Designing a nanobody against a halobacterial STAS/SEC14 domain-containing protein

A proline sits in a loop just past the end of a helix, offering a small nonpolar ring on an otherwise rather charged surface. It marks the site studied here, on a STAS/SEC14 domain-containing protein from Halobacteria.

Target sequence: MAETERKPESQRAEQEWSLYVEDGVVIAEFPEGMPTERSEFEKVNQRFETLASRPDVHAHLSWLKMDKALSKDVFEKAQEAAKMGLEYDITKWVMVSDGIKNMALRSKISDISGVETNTANTFSEGMEWAQR

Starting nanobody: QVQLQESGGGLVQPGGSLRLSCAASGFTFEDRKTYWVRQAPEKGLEWVSTIGKRRKKQYYKDSVKGRFTVSRDNAKNTLYLQMNSLKPEDAAQYYCATRRGSPSSMRYRGQGTQVTVSS

Predicted complex (target, then binder):
């Protein structure tokens, strides 16, 4: 195993969520095994708000790699983030997963006036839609 | 016609402090999201900080959080960036910025003010 510090951001723990910006899109990666308590999603939303405040961001992609069903707390926190994102002109939300989780989350986000939503099965498809 | 004028840059040693100012005309800062961005040689324009219109929340790029503070004086229609604990990587031309009614891109910024950090 390499001992160097040449790959700080690419060596995240397999169970850590991450948020970053690519091509005007705030991407949230939610890996299998991440903590899912309410306080963890409070941290997610704080990070989202910071990135959403950037002048070059207009869309959000949720990348749901977890296999567990999404809880009520997750849905509530996602709705809070979407409402907050509208204050910063984040008007497009795409949910990416290889199952029905993207449809359930989309349903909850679609309740929010002013947010255009979609689902995708792959990251590439999701990013393509988010950039339109 | 929106105009922005940055000032307060200069030469400081690592660990030093500077306070940048951005005077605005043609709009009021409290009506718009406004930004500090910077550009170093070999890099594109880099976001530094945002101050929101209605909620007055402040947001920072990770590498400056805790060292930089954005603020606004509404009576003077002036935006400020207090920069403490300056590092060589903070050296750049600094601009304040706003958008012209469109969510897609930044439209207005001033001429910028240079911050140089010498070792």
């Amino acid at each position: 195993m390499a001992e160097t510090e040449r790959k700080p951001e690419s060596q995240r723990a397999e169970q850590e969520w991450s948020l970053y910006v690519e091509d005007g899109v705030v991407i949230a990666e939610f890996p299998e095994g991440m903590p899912t308590e309410r306080s963890e999603f409070e941290k997610v939303n704080q990070r989202f708000e910071t990135l959403a405040s950037r002048p070059d961001v207009h869309a959000h992609l949720s990348w749901l790699k977890m296999d567990k069903a999404l809880s009520k707390d997750v849905f509530e926190k996602a709705q809070e983030a979407a409402k907050m994102g509208l204050e910063y002109d984040i008007t497009k939300w795409v949910m990416v997963s290889d199952g029905i989780k993207n449809m359930a989350l989309r349903s909850k986000i679609s309740d929010i006036s002013g947010v255009e939503t979609n689902t995708a099965n792959t990251f590439s498809e999701g990013m393509e839609w988010a950039q339109r | 016609q929106v105009q922005l004028q940055e000032s307060g840059g200069g030469l400081v040693q690592p660990g030093g402090s500077l306070r940048l100012s951005c005077a605005a005309s043609g709009f009021t800062f409290e009506d718009r999201k406004t930004y500090w961005v910077r550009q170093a040689p070999e890099k594109g324009l880099e976001w530094v900080s945002t101050i929101g219109k209605r909620r007055k929340k402040q947001y920072y790029k990770d590498s400056v959080k805790g060292r930089f503070t954005v603020s606004r004086d509404n009576a003077k229609n002036t935006l400020y960036l207090q920069m403490n604990s300056l590092k060589p990587e903070d050296a750049a031309q600094y601009y304040c910025a706003t958008r012209r009614g469109s969510p897609s891109s930044m439209r207005y910024r001033g001429q910028g003010t240079q911050v140089t950090v010498s070792s």

All structures and binding outcomes here come from computation, and none has been measured. Numbering is sequential along each chain and follows no antibody scheme.

At the start, binder Y35, W47 and M106 lie against that proline, target P55. Binder T50, K57 and Y59 face the helix carrying target E49 and S53, while binder K33 and R99 pair with target D89. Each variant is made from the best design so far, called the current lead, and compared with it.

1. The complex bearing Y35→K is predicted to be looser than with the current lead, the starting design. The CDR1 tyrosine rests against target P55, whereas the lysine variant cannot be placed reliably on the target. A flexible, charged chain is probably a poor substitute for an aromatic ring beside proline. Y35 stays.

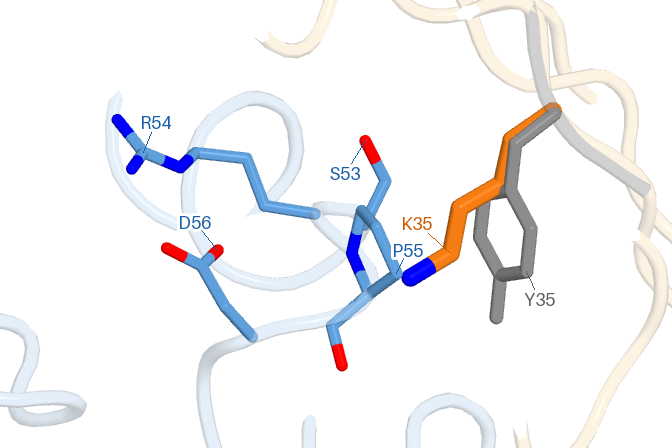
Y35→K near target S53, R54, P55 and D56, with the old side chain gray, the new one orange and target residues blue. In every panel, a dashed line is a polar contact in that particular model; the description keeps to bonds found in a majority of the models.

2. Should Y59→N be adopted, the target is expected to be held more weakly. In CDR2, Y59 hydrogen-bonds to target E49 and Y88 and lies across both, along with target T50 and S53. With asparagine, no dependable arrangement emerges. The short amide presumably cannot cover the same helical surface, and the tyrosine is kept.

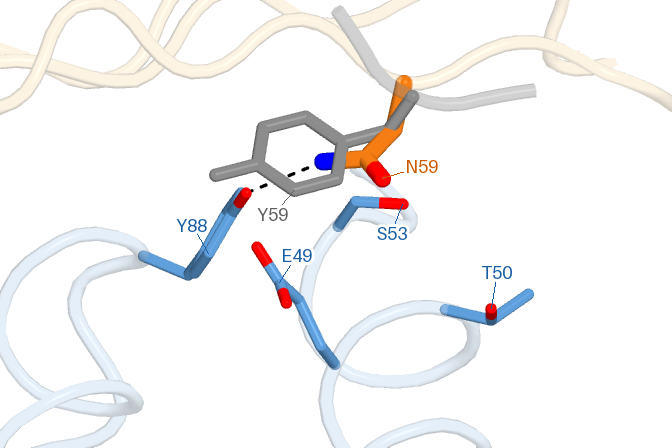
Y59→N beside target E49, T50, S53 and Y88.

3. The computed verdict on R55→Y is essentially unchanged binding. Neither residue at this CDR2 position makes lasting contact with the target, which may be why trading a charge for a ring matters so little. The mutation is not retained.

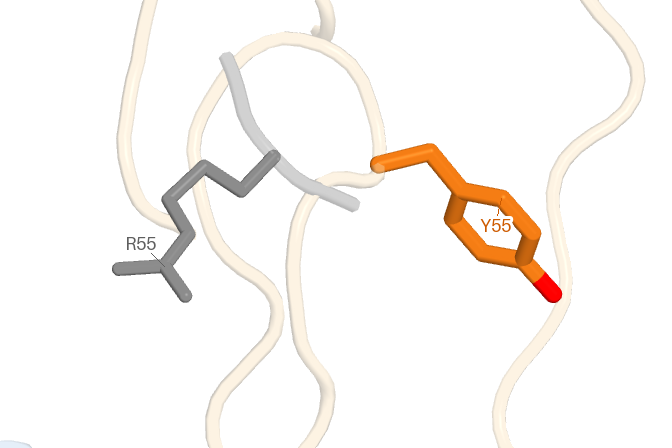
Binder R55→Y, with no target residue close enough to draw.

4. Variant T50→L/K57→Y is predicted to be affinity-lowering. Binder T50 touches target S53 and hydrogen-bonds to its backbone, while binder K57 forms a salt bridge with target E49. The mutations remove both the threonine hydroxyl and the charge, and the variant's placement becomes uncertain. Either loss could be responsible, and both mutations are dropped.

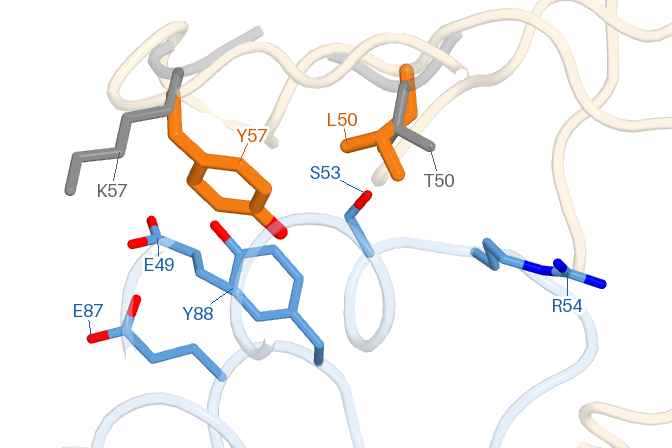
T50→L/K57→Y with target E49, S53, R54, E87 and Y88.

5. Computationally, the binder carrying K33→N binds far more favorably than the current lead. In CDR1, lysine hydrogen-bonds to the backbone of target Y88 and pairs with D89. Asparagine gives up those links but still rests against Y88, and binder R99 gains hydrogen bonds to the backbone of target V57 and Y88. A smaller, neutral neighbor may let R99 settle in without a competing positive charge. N33 is carried forward.

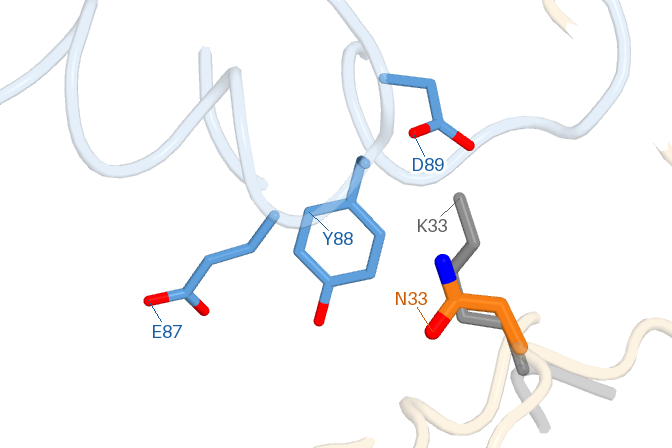
K33→N beside target E87, Y88 and D89.

6. In the model, the S102→Y variant seems to bind about as strongly as the current lead. The CDR3 serine has no steady partner, while tyrosine reaches target H58. Binder V37 and W47 also meet target M1, but binder R99 loses its bond to the backbone of target Y88. The added contacts bring no net gain, so S102 remains.

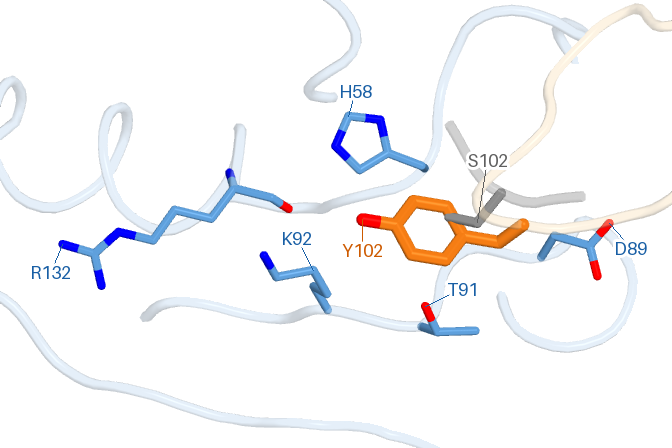
S102→Y with target H58, D89, T91, K92 and R132.

7. With Y35→N, the modelled complex is much looser than with the current lead. The ring that meets target P55 is gone, and no trustworthy binding geometry is found. Since both lysine and asparagine fall short here, the likely need is for a broad, largely nonpolar face against the proline. Y35 is kept.

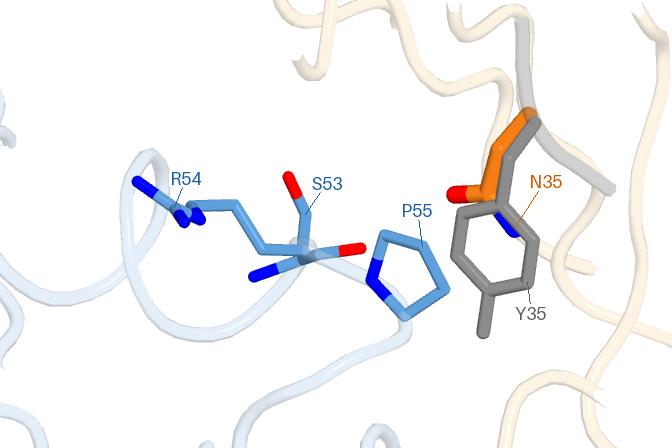
Y35→N near target S53, R54 and P55.

8. Should S105→N/R107→L be adopted, the target is predicted to be held far more tightly. Neither original CDR3 residue engages the target steadily. Now N105 lies against target D56 and L107 against P55, which binder M106 no longer touches. Binder S102 gains a hydrogen bond to target D89, and binder Y59 loses its bond to target Y88. Leucine is a plausible partner for the nonpolar proline, but the credit cannot be divided between the mutations. Both enter the current lead.

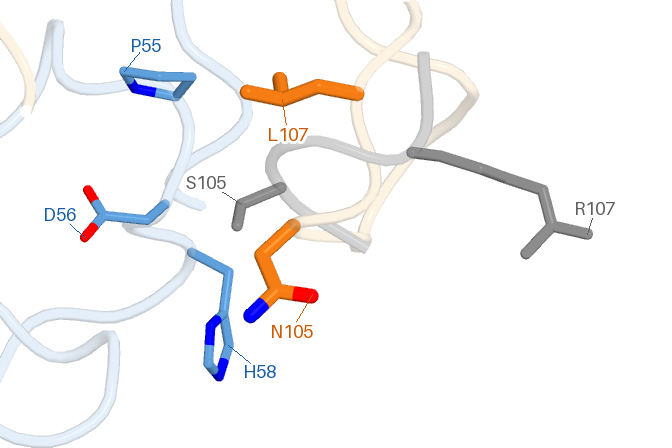
S105→N/R107→L beside target P55, D56 and H58.

9. For R55→G, the predicted verdict is little change in binding. Glycine, like arginine, finds no lasting partner. Binder Y59 regains its hydrogen bond to target Y88, while binder N33 loses contact with target Y88 and the E87 backbone. Binder position 55 appears tolerant of very different side chains, and the arginine stays.

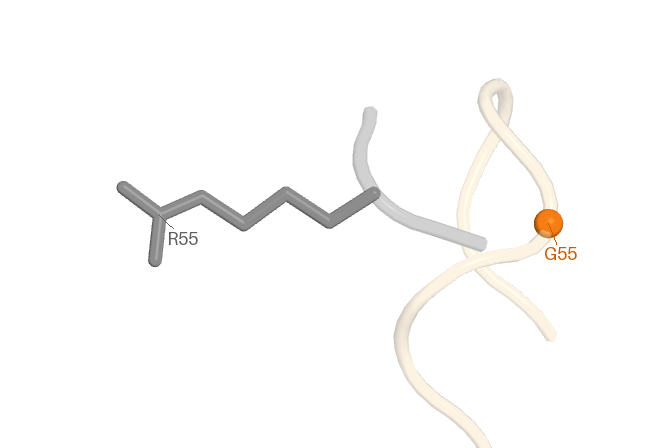
Binder R55→G, with no target residue near enough to show.

10. Variant T50→N is computed to be strongly affinity-lowering. The binder's threonine fits against target S53 and bonds to its backbone, but the asparagine variant yields no reliable complex. Although an amide can also form hydrogen bonds, its different reach and shape probably do not suit this close approach. Threonine is retained.

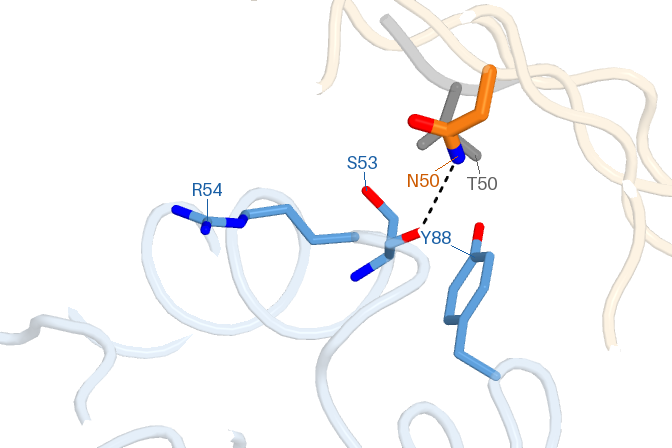
Binder T50→N near target S53, R54 and Y88.

11. Computationally, the binder carrying Y59→R compares very unfavorably with the current lead. Arginine still lies along target E49, T50 and S53, and even forms a salt bridge with E49. However, both it and binder N33 are out of contact with target Y88, and binder S102 loses its bond to target D89. A matching charge apparently cannot replace the rigid, flat ring. Y59 stays.

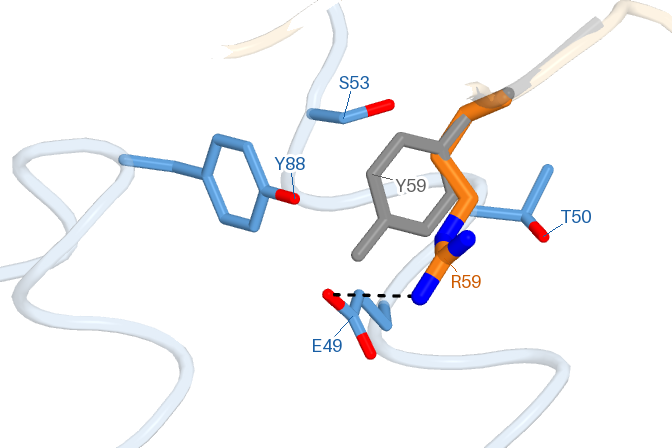
Y59→R beside target E49, T50, S53 and Y88.

12. The T50→L variant appears, by prediction, to bind far less strongly than the current lead. Leucine has no hydroxyl to offer the backbone of target S53, and the model cannot settle on a placement. This mutation is thus harmful without K57→Y, at least in the present background. Together with the asparagine result, it suggests a need for a side chain both small and able to hydrogen-bond. The current lead stands.

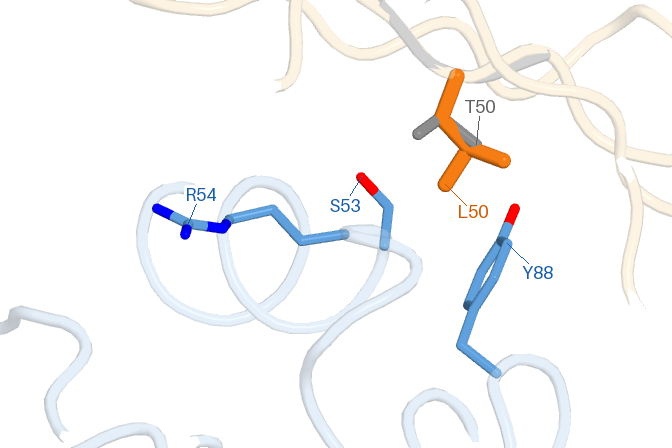
Binder T50→L with target S53, R54 and Y88.

13. The complex bearing Y59→Q/R99→W is expected to be far looser than with the current lead. Glutamine stays on the helix and hydrogen-bonds to target T50, but lacks tyrosine's bond to E49 and contact with Y88. In CDR3, R99 pairs with target D89, touches P55 and bonds to the backbone of R54, P55, V57 and Y88, whereas tryptophan holds on to nothing steadily. The binder shifts, and its N33 and S102 lose contact with target Y88 and D89, respectively. Either mutation could account for the decline, and neither is kept.

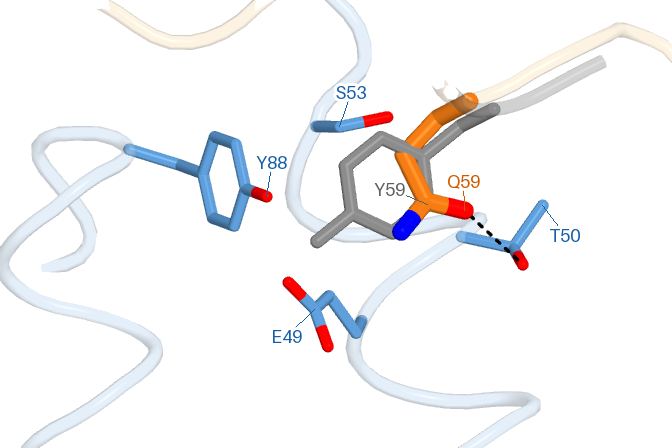
Y59→Q beside target E49, T50, S53 and Y88.

14. Should R99→K be adopted, the target is expected to be held more tightly. Lysine preserves the salt bridge with target D89 and the packing against P55. It gives up arginine's hydrogen bonds to the target backbone, and binder Y59 loses contact with target Y88. The contacts therefore do not explain the gain, though they suggest that a positive charge on a long, flexible chain is enough here. K99 joins the current lead.

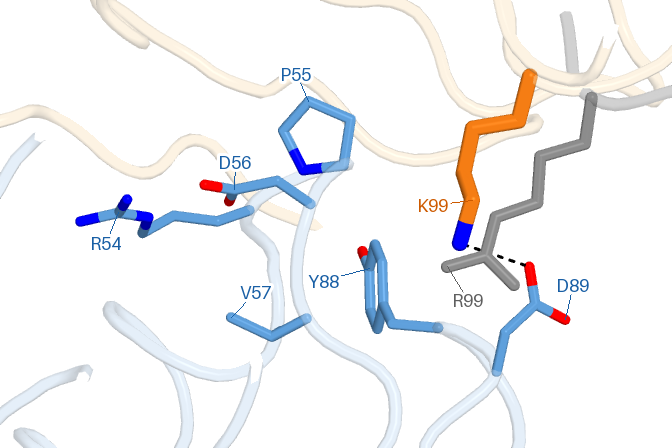
R99→K among target R54, P55, D56, V57, Y88 and D89.

15. The modelled verdict on Y35→I/L107→W is greatly reduced binding. Both new residues touch target P55, as the old ones do. Binder K99 loses its packing there, while binder T50 gains a hydrogen bond to target S53. Nonpolar contact alone seems insufficient, and the shapes around the proline probably matter, though neither mutation can be singled out. Both are discarded.

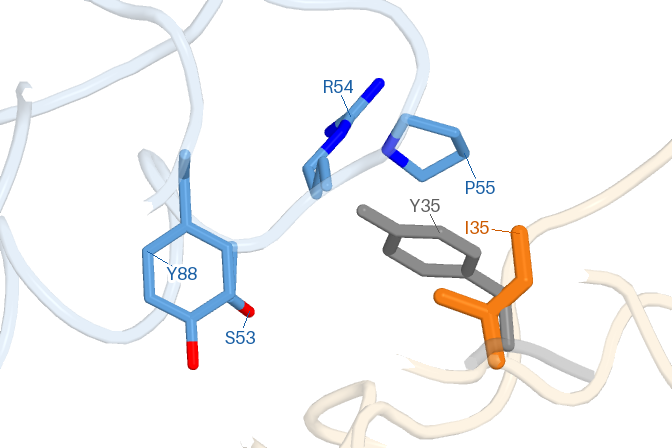
Y35→I near target S53, R54, P55 and Y88.

16. Computationally, the binder carrying T34→M/P103→G binds comparably to the current lead. Position 34 in CDR1 has no persistent contact before or after. In CDR3, P103 has none in the current lead, while glycine bonds through its backbone to target D89. Added loop flexibility may offset that bond. The pair is not carried forward.

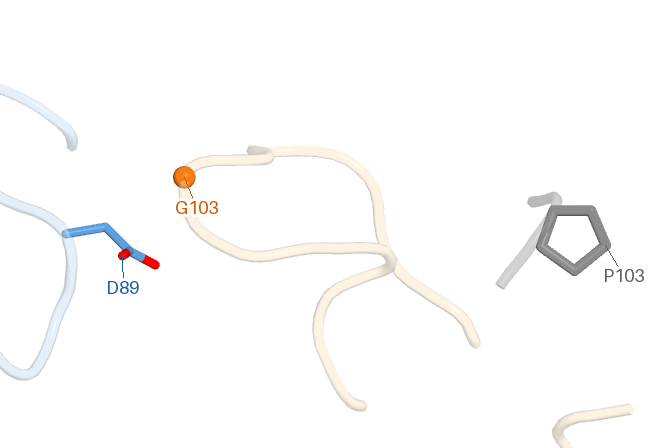
P103→G beside target D89.

17. The R100→E/S104→T variant seems, in the model, to bind about as strongly as the current lead. Neither CDR3 position engages the target steadily in either form. Binder K99 loses its salt bridge with target D89 and gains a hydrogen bond to the P55 backbone, so its interactions may be partly interchangeable. The current lead is unchanged.

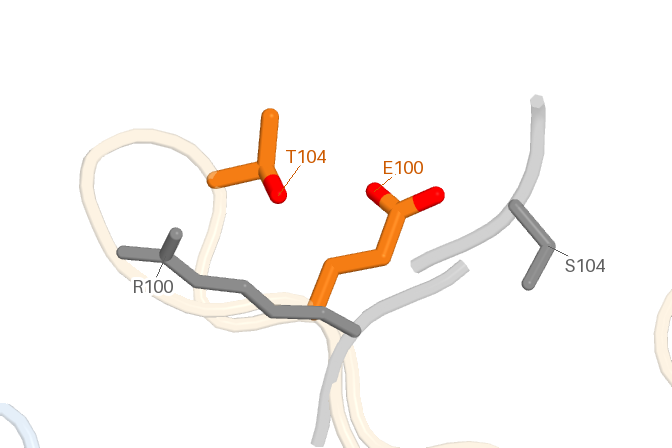
R100→E/S104→T, with no target residue close enough to draw.

18. Variant R100→V is predicted to be affinity-preserving. Valine, like arginine, has no stable contact with the target, although binder K99 again gains a bond to the backbone of target P55. Position 100 appears to accept positive, negative or nonpolar side chains. The mutation is not adopted.

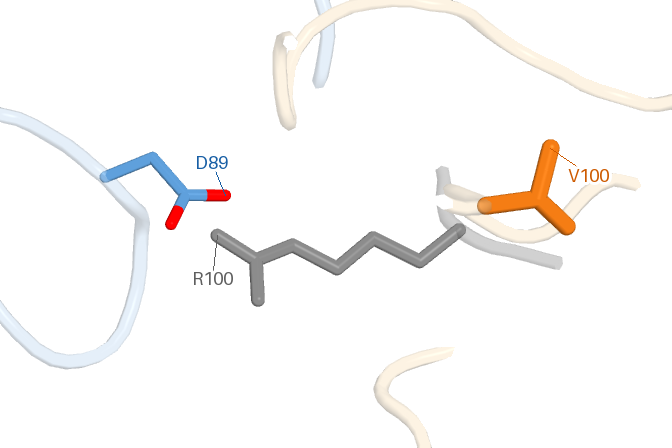
R100→V with target D89.

The best design overall is variant 14, which carries K33→N/R99→K/S105→N/R107→L. It is predicted to bind far better than the starting nanobody, and its interface is modelled with confidence.

Final sequence: QVQLQESGGGLVQPGGSLRLSCAASGFTFEDRNTYWVRQAPEKGLEWVSTIGKRRKKQYYKDSVKGRFTVSRDNAKNTLYLQMNSLKPEDAAQYYCATKRGSPSNMLYRGQGTQVTVSS

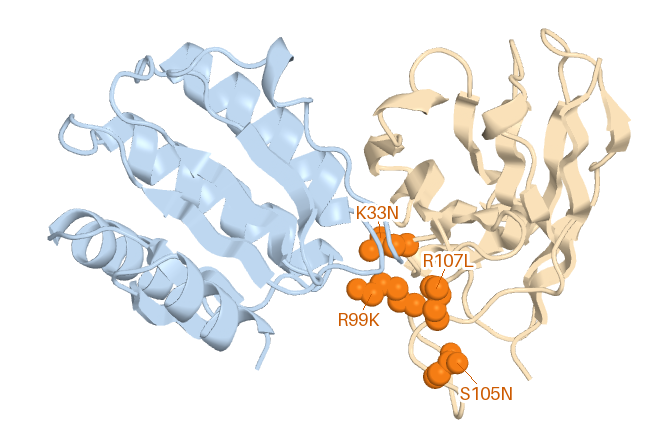
The whole final complex, with the target pale blue, the binder pale orange and the side chains that differ from the start as orange spheres.

The predictions favor a binder that surrounds target P55 with well-fitted aromatic and aliphatic groups: Y35, L107 and the unvaried framework residue W47. The benefit of L107 is known only together with N105, which meets target D56. Along the helix carrying target E49 and S53, they favor a small hydroxyl-bearing threonine at binder position 50 and a tyrosine ring at 59. Near target Y88 and D89, they favor a compact, neutral asparagine at binder position 33 and a positive chain at 99, with lysine ahead of arginine. Binder K57, K61 and D62 add salt bridges to target E49, E3 and R47, respectively, though none is tested alone.

The predictions argue against replacing the rings at binder positions 35 and 59, enlarging position 50, or placing a lysine at 33. They also disfavor tryptophan at 99 or 107, although each is seen only alongside another mutation. The changes tried at binder positions 34, 55, 100, 102, 103 and 104 make little predicted difference, even when they add a contact. What the models appear to reward is a close fit around the proline and the adjoining helix.